Designing a minibinder against a Methanococcus PadR family regulator

A phenylalanine sits among leucines and an isoleucine on the surface of our target, with lysines and an arginine nearby. The protein is a DNA-binding transcriptional regulator of the PadR family, from Methanococcus.

Target sequence: MKHGKKVKELIKILILKFLEKENLHGYLLISNIKEITGISVSPSMVYPILSNLKTAGLIEVEKTEDRGKKIYKLTNEGHSFLDRNQSKIEYCMKKSEALYYFHNFGGIELKKALHLAFEEFIDMDDEKRKKIGEIMQKCAKDIRYQIEYGDE

Our 79-residue starting binder: DKTMLEMLEEYKANGLFSPLSELIANEIIAKVEAEGMDDQAAFEFAAQITKEVGETAKTPEEKDAFKKLSEAVTDYAMQ

Here is the predicted structure of the unmutated complex.
């Protein structure tokens, strides 16, 4: 129940918003989600979501191309959902935009480095743990300072 | 998250269905309970009935019933 519910909810809304702009293959939907949010999503996560959105009548297959590749489009019911839920959609789109900026200003690379440290801490000696810890603490302090910086 | 049945009951309790869509929702609920459908099956059944209502709707009342049922199914899928 951890991240999955909030990530799944964001993915559903992003799919509808992408299809509002143009009809797309499932592969492009997966690629666009990863690019804009930095969230690694797999076909095994996304295709059941597409199946349920189709079952609910929010999207449909516009056409099937070679090797069974499907191009999806937003239905009238999908457009109606976006129209009647504008505040929720706006919040989700702002969240995606924040993730986009975070990704483009080094956030994803920092996240990868922290994950590596987490995985390797039990196998390090204490000298290395201390050095990495000092780096992490200084980074956190410096980020807070920049955010809290007032007008001069 | 709500089950499909919980979503239908919530719509009913909050007065979100028309008389026709409430009648159809009650029949969906009764069938789901009678057959002991799990939640995925209940969702697929509710969506199937809703689609059939939309495909055969001729009167304004029938079209409105499709809209109301579709909104409940949509809210389940988008939660």
């Amino acid at each position: 129940m951890k991240h999955g519910k909030k990530v799944k909810e964001l993915i559903k809304i992003l799919i509808l918003k992408f299809l509002e702009k143009e009809n797309l293959h499932g592969y492009l939907l997966i690629s666009n989600i990863k690019e804009i949010t930095g969230i690694s999503v797999s076909p095994s996560m996304v295709y059941p979501i597409l199946s349920n959105l189709k079952t609910a009548g929010l999207i449909e297959v516009e056409k099937t191309e070679d090797r069974g590749k499907k191009i999806y489009k937003l239905t009238n019911e999908g457009h109606s959902f976006l129209d009647r839920n504008q505040s929720k959609i706006e919040y989700c789109m702002k969240k995606s935009e924040a993730l986009y900026y975070f990704h483009n200003f080094g956030g994803i690379e920092l996240k990868k480095a922290l994950h590596l440290a987490f995985e390797e801490f039990i196998d390090m000696d204490d000298e290395k743990r201390k050095k990495i810890g000092e780096i992490m603490q200084k980074c956190a302090k410096d980020i807070r300072y920049q955010i809290e910086y007032g007008d001069e | 998250d709500k089950t499909m049945l919980e979503m239908l009951e919530e719509y009913k309790a909050n007065g979100l269905f028309s008389p026709l869509s409430e009648l159809i929702a009650n029949e969906i609920i009764a069938k789901v309970e009678a057959e002991g459908m799990d939640d995925q099956a209940a969702f697929e059944f509710a969506a199937q009935i809703t689609k059939e209502v939309g495909e055969t709707a001729k009167t304004p009342e029938e079209k409105d019933a499709f809209k109301k049922l579709s909104e409940a199914v949509t809210d389940y899928a988008m939660q």

Every structure here is computed, and every statement about binding is inferred from those models rather than measured.

That phenylalanine is the target's Phe81. The binder's fourth helix lays Met78 against it and against Lys12, Ile13, Leu16 and Leu58, while the third helix faces the target's Asn52, Thr55 and Ala56. Each variant carries one swap in the binder and is compared with the baseline, our best design so far.

1. We begin in the third helix with A47Q, and predicted affinity is much lower. Ala47 rests its methyl group against the target's Thr55. With glutamine there, the model cannot place the binder reliably, which suggests that the helix lies too close to accommodate a longer side chain.

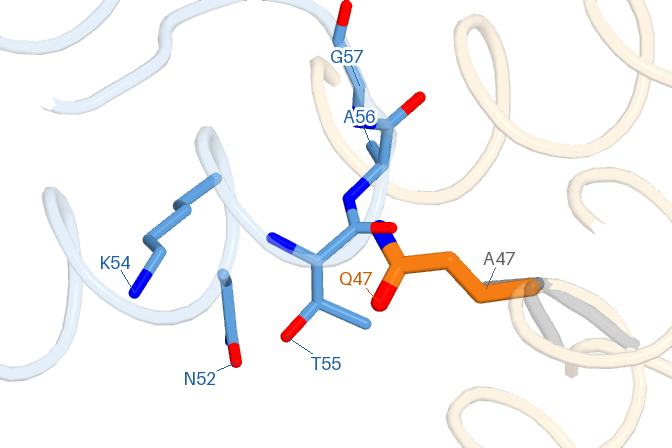
A47Q is laid onto the earlier design's pose near Thr55 and Ala56, with the old side chain gray, the new one orange and target residues blue. These views use one predicted model apiece and draw its polar contacts as dashes; the description keeps to bonds found in a majority of the models.

2. One turn back, F43Y ranks lower. Phe43 lies across the target's Asn52, Thr55 and Ala56. Tyrosine adds hydrogen bonds to Asn52, including its backbone, but loses Ala56, and the binder's Gln40 gives up its own hydrogen bond to Asn52. The new bonds apparently do not pay for the altered fit.

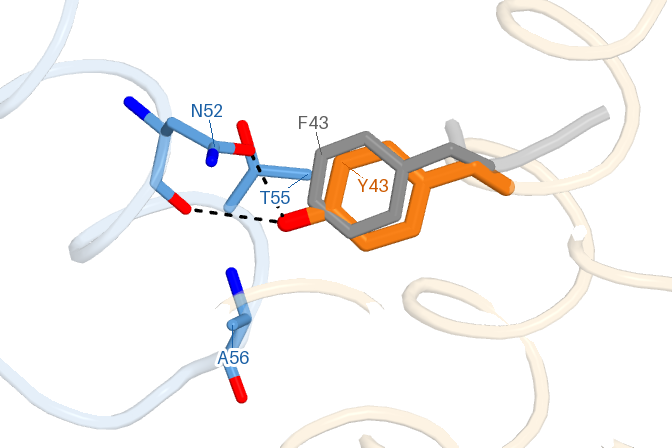
F43Y is shown with the target's Asn52, Thr55 and Ala56.

3. D1N, in the loop at the binder's N-terminus, is predicted to diminish binding. Asp1 leans against the target's Lys5 and forms a salt bridge with it. Asparagine has nearly the same shape but makes only a hydrogen bond, so the missing charge is the likely cost.

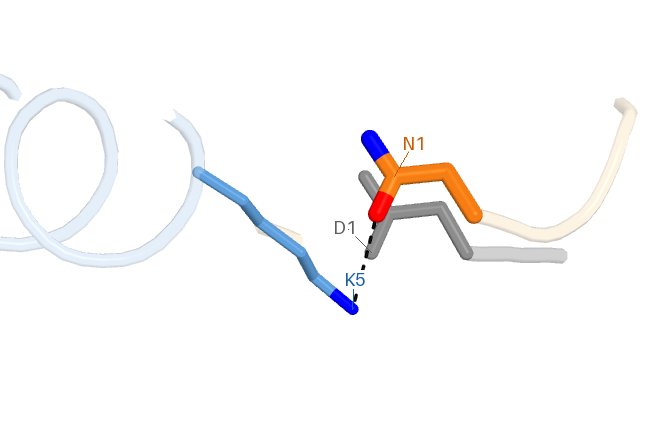
D1N is shown with the target's Lys5.

4. With V73W in the fourth helix, the design ranks far lower. Valine meets the target's Ala56, whereas the tryptophan variant has no dependable docked arrangement. A large double ring probably cannot fit where the helix passes so near the target.

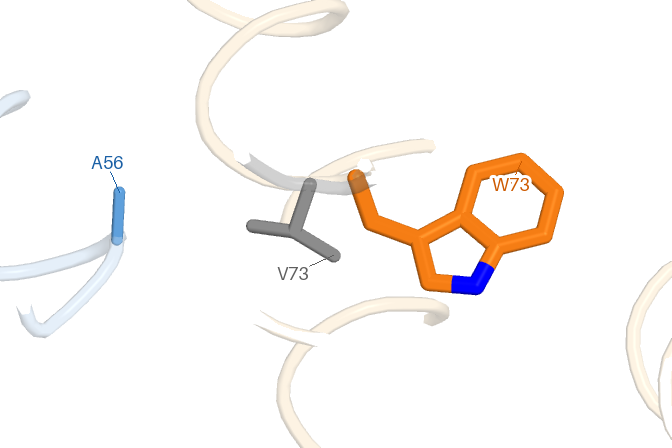
V73W is laid onto the earlier design's pose beside the target's Ala56.

5. Next comes E44R, in the third helix, and predicted affinity drops sharply. Glu44 only grazes the target's Thr55, yet arginine leaves the binder's placement uncertain. So slight a contact doesn't explain the loss, though reversing a charge near a lysine-rich target may contribute.

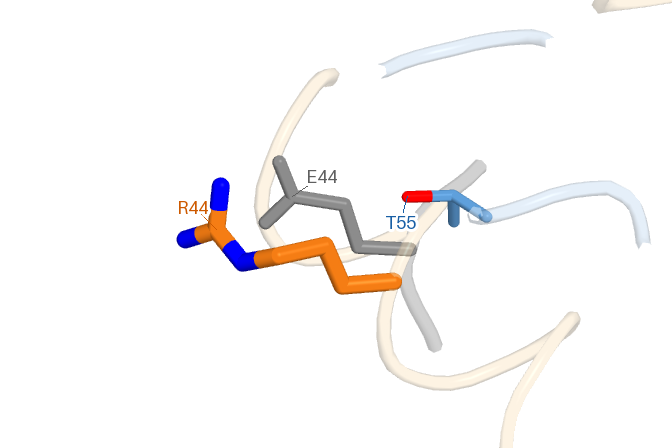
E44R is shown with the target's Thr55.

6. Returning to position 43, F43W ranks lower. Tryptophan still covers the target's Asn52, Thr55 and Ala56, but other binder residues rearrange. Gln40 loses its bond to Asn52, Val73 leaves Ala56, and Thr74 trades Phe81 for Ala56 and a hydrogen bond to Arg84. The larger ring seems to disturb how both helices sit.

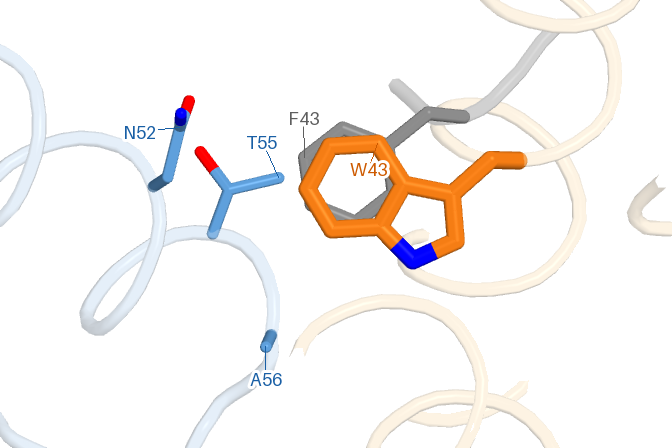
F43W is shown with the target's Asn52, Thr55 and Ala56.

7. T74A, in the fourth helix, is predicted to boost binding greatly. Threonine touches the target's Leu58 and Phe81, while alanine keeps only Leu58, so added contact is not the explanation. Plausibly, alanine takes a hydroxyl out of a tight, greasy spot, and it also favors a helix more than threonine does. This variant becomes the baseline.

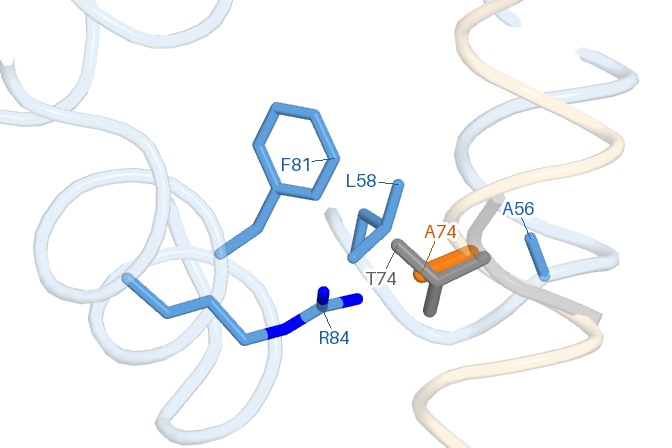
T74A is shown with the target's Ala56, Leu58, Phe81 and Arg84.

8. For F45L, in the third helix, predicted affinity is higher. Neither side chain holds a lasting contact with the target, and the binder's Gln40 even loses its hydrogen bond to Asn52. The contacts don't explain the gain, which may come from the binder's own packing. The baseline now carries both T74A and F45L.

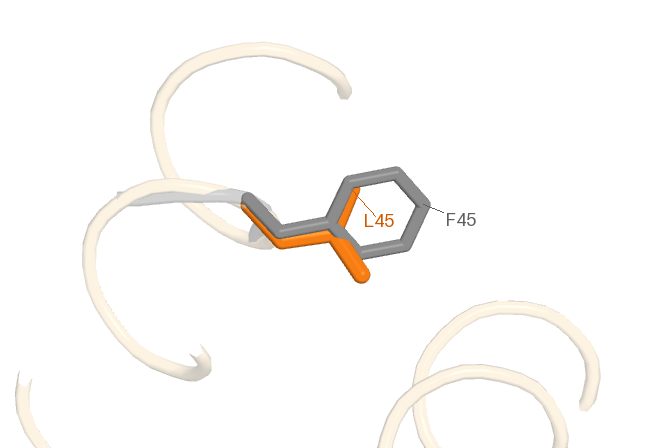
F45L is shown with no target residue close enough to draw.

9. F66H, in the fourth helix, leaves the ranking about the same. Phenylalanine lies against the target's Glu77, which histidine merely brushes. A nonpolar ring against a charged side chain probably contributes little to begin with. The baseline keeps Phe66.

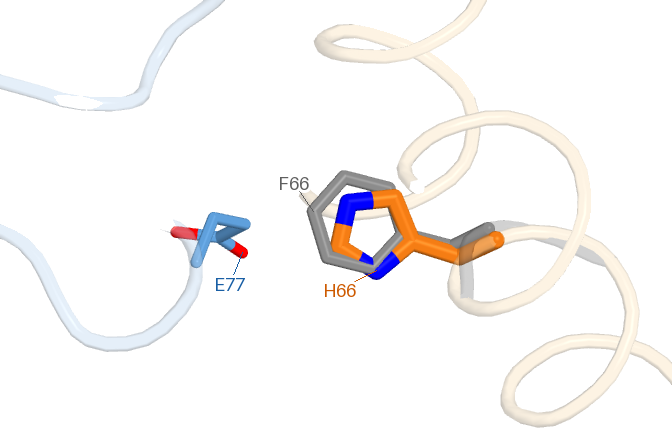
F66H is shown with the target's Glu77.

10. Now we try F43D, and predicted affinity is far lower. The ring's coverage of the target's Asn52, Thr55 and Ala56 disappears, and aspartate finds no stable partner. We probably pay twice, losing nonpolar surface and placing a charge beside an uncharged patch.

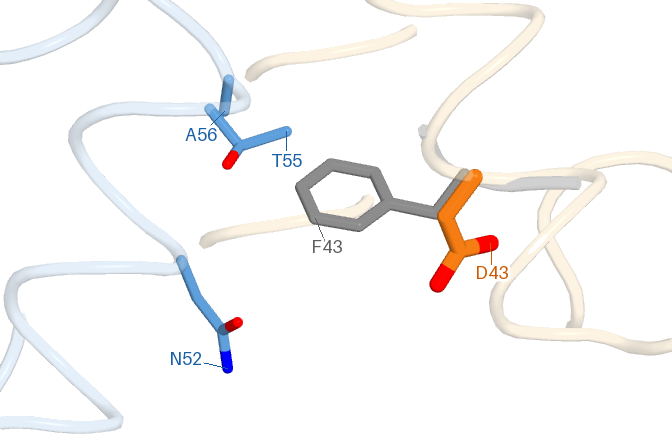
F43D is shown with the target's Asn52, Thr55 and Ala56.

11. E71I, in the fourth helix, makes little difference to predicted affinity. In the baseline, Glu71 lies along the target's Arg84 and forms a salt bridge with it. Isoleucine keeps the touch without the charge, and the binder's Asp1 loses some contact with Lys5. This bridge looks dispensable, perhaps because the binder's Asp75 also pairs with Arg84. We stay with glutamate.

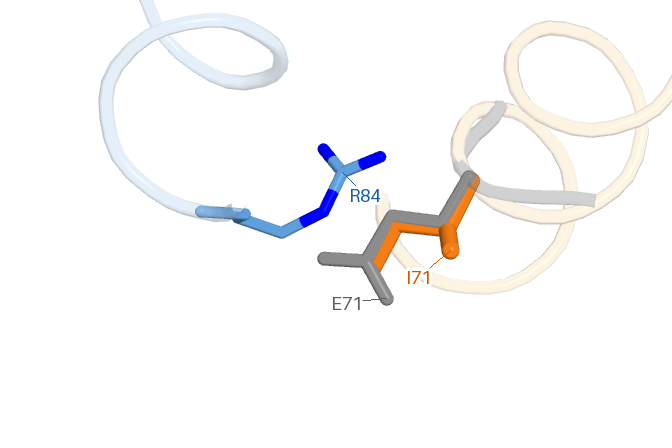
E71I is shown with the target's Arg84.

12. Near the end of that helix, A77Q ranks far lower. Ala77 makes a backbone hydrogen bond to the target's Lys12. Glutamine has the same backbone, yet the model no longer settles on a complex, so crowding by the longer side chain is the likely trouble.

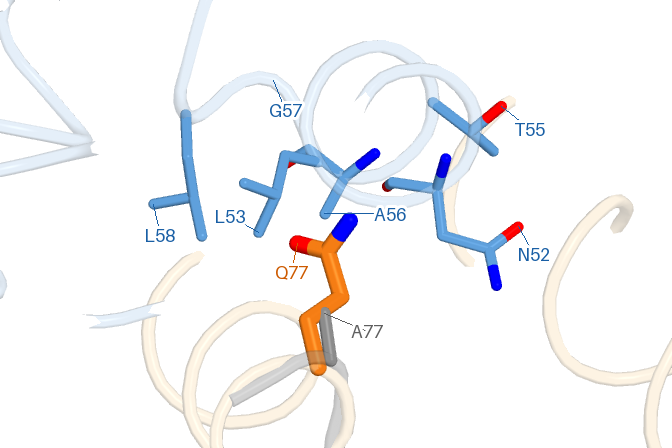
A77Q is laid onto the earlier design's pose near the target's Asn52, Leu53, Ala56 and Leu58.

13. A74E is predicted to diminish binding severely. Alanine nestles against the target's Leu58, and with glutamate no trustworthy complex emerges. A long, charged group presumably suits this nonpolar spot even less than threonine does, despite the target's Arg84 nearby.

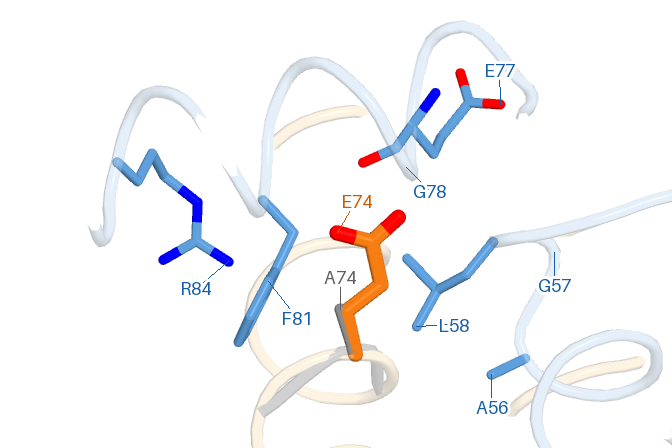
A74E is laid onto the earlier design's pose near the target's Leu58, Glu77, Phe81 and Arg84.

14. With A77G, predicted affinity is lower. Glycine retains the backbone hydrogen bond to the target's Lys12 and adds one to Asn52, so lost bonds cannot be the cause. More likely, removing the methyl group loosens the helix end or leaves a small gap. Alanine outranks both a larger and a smaller residue here.

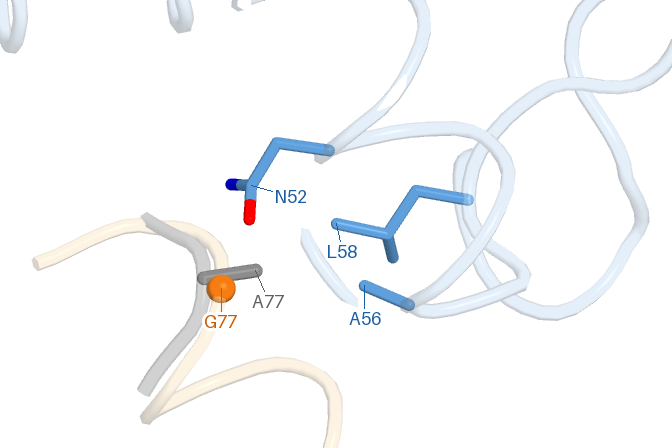
A77G is shown with the target's Asn52, Ala56 and Leu58.

15. E71S ranks about level with the baseline. Glutamate's salt bridge and side-chain contact with the target's Arg84 give way to a backbone hydrogen bond. As with isoleucine, the charge seems unnecessary, and the baseline stands.

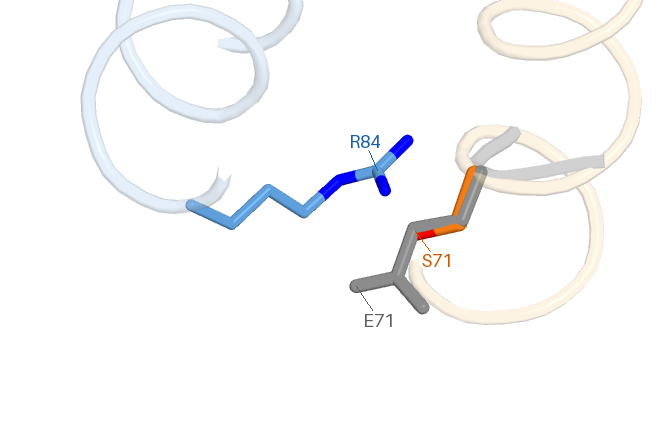
E71S is shown with the target's Arg84.

16. Next door, S70G leaves predicted affinity essentially unchanged. Serine only skims the target's Glu77 and glycine loses that touch, while the binder's Glu71 gains a backbone hydrogen bond to Arg84. This side chain appears to matter little, and we keep Ser70.

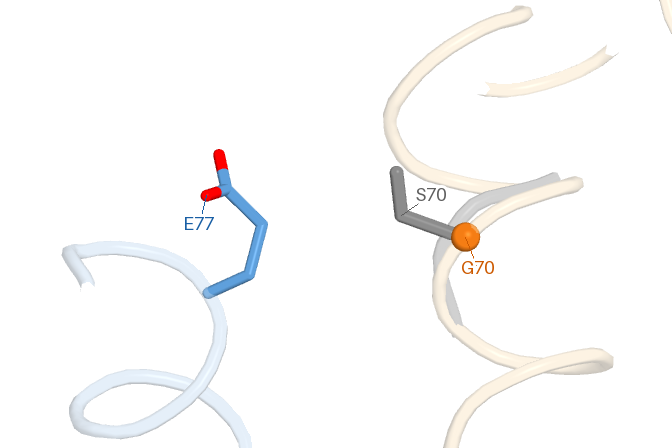
S70G is shown with the target's Glu77.

17. F43S ranks lower. Serine makes no sustained contact with the target's Asn52, Thr55 and Ala56, the patch that phenylalanine covers. Its penalty is milder than aspartate's, which fits the idea that losing the ring is costly and adding a negative charge costs more.

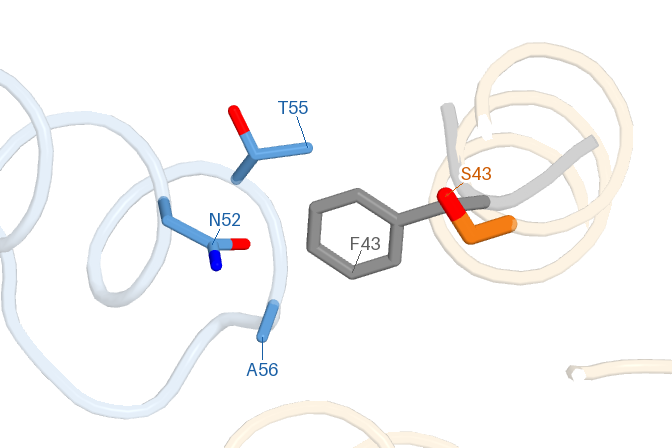
F43S is shown with the target's Asn52, Thr55 and Ala56.

Our best design therefore carries T74A and F45L. It ranks far higher than the start, and its interface is predicted with confidence.

Final sequence: DKTMLEMLEEYKANGLFSPLSELIANEIIAKVEAEGMDDQAAFELAAQITKEVGETAKTPEEKDAFKKLSEAVADYAMQ

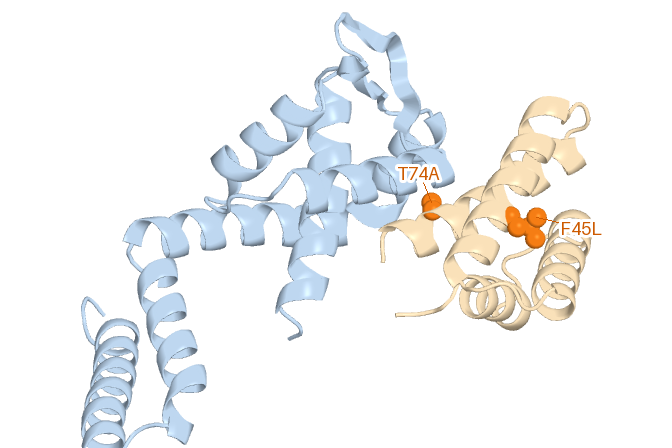
The final complex is shown with the target pale blue, the binder pale orange and the side chains changed by T74A and F45L as orange spheres.

So what does this target want? The predictions favor a close fit of modest, nonpolar side chains: alanine at binder positions 47, 74 and 77, and valine at 73, along the target's surface from Asn52 to Leu58. At 43 they favor phenylalanine over larger rings and small polar residues. Leucine is preferred to phenylalanine at 45, probably for indirect reasons.

Aspartate at binder position 1 is favored opposite the target's Lys5. The final model also has the binder's Met78 in the hydrophobic patch around Phe81, Asp75 paired with Arg84, and the backbones of Ala77 and Gln79 bonded to Lys12. Positions 75, 78 and 79 go untested, however, while 66, 70 and 71 tolerate the swaps we try.

Above all, the predictions argue against long or bulky side chains at binder positions 47, 73, 74 and 77, aspartate at 43 and arginine at 44. On this target, they favor a snug fit over an extra hydrogen bond.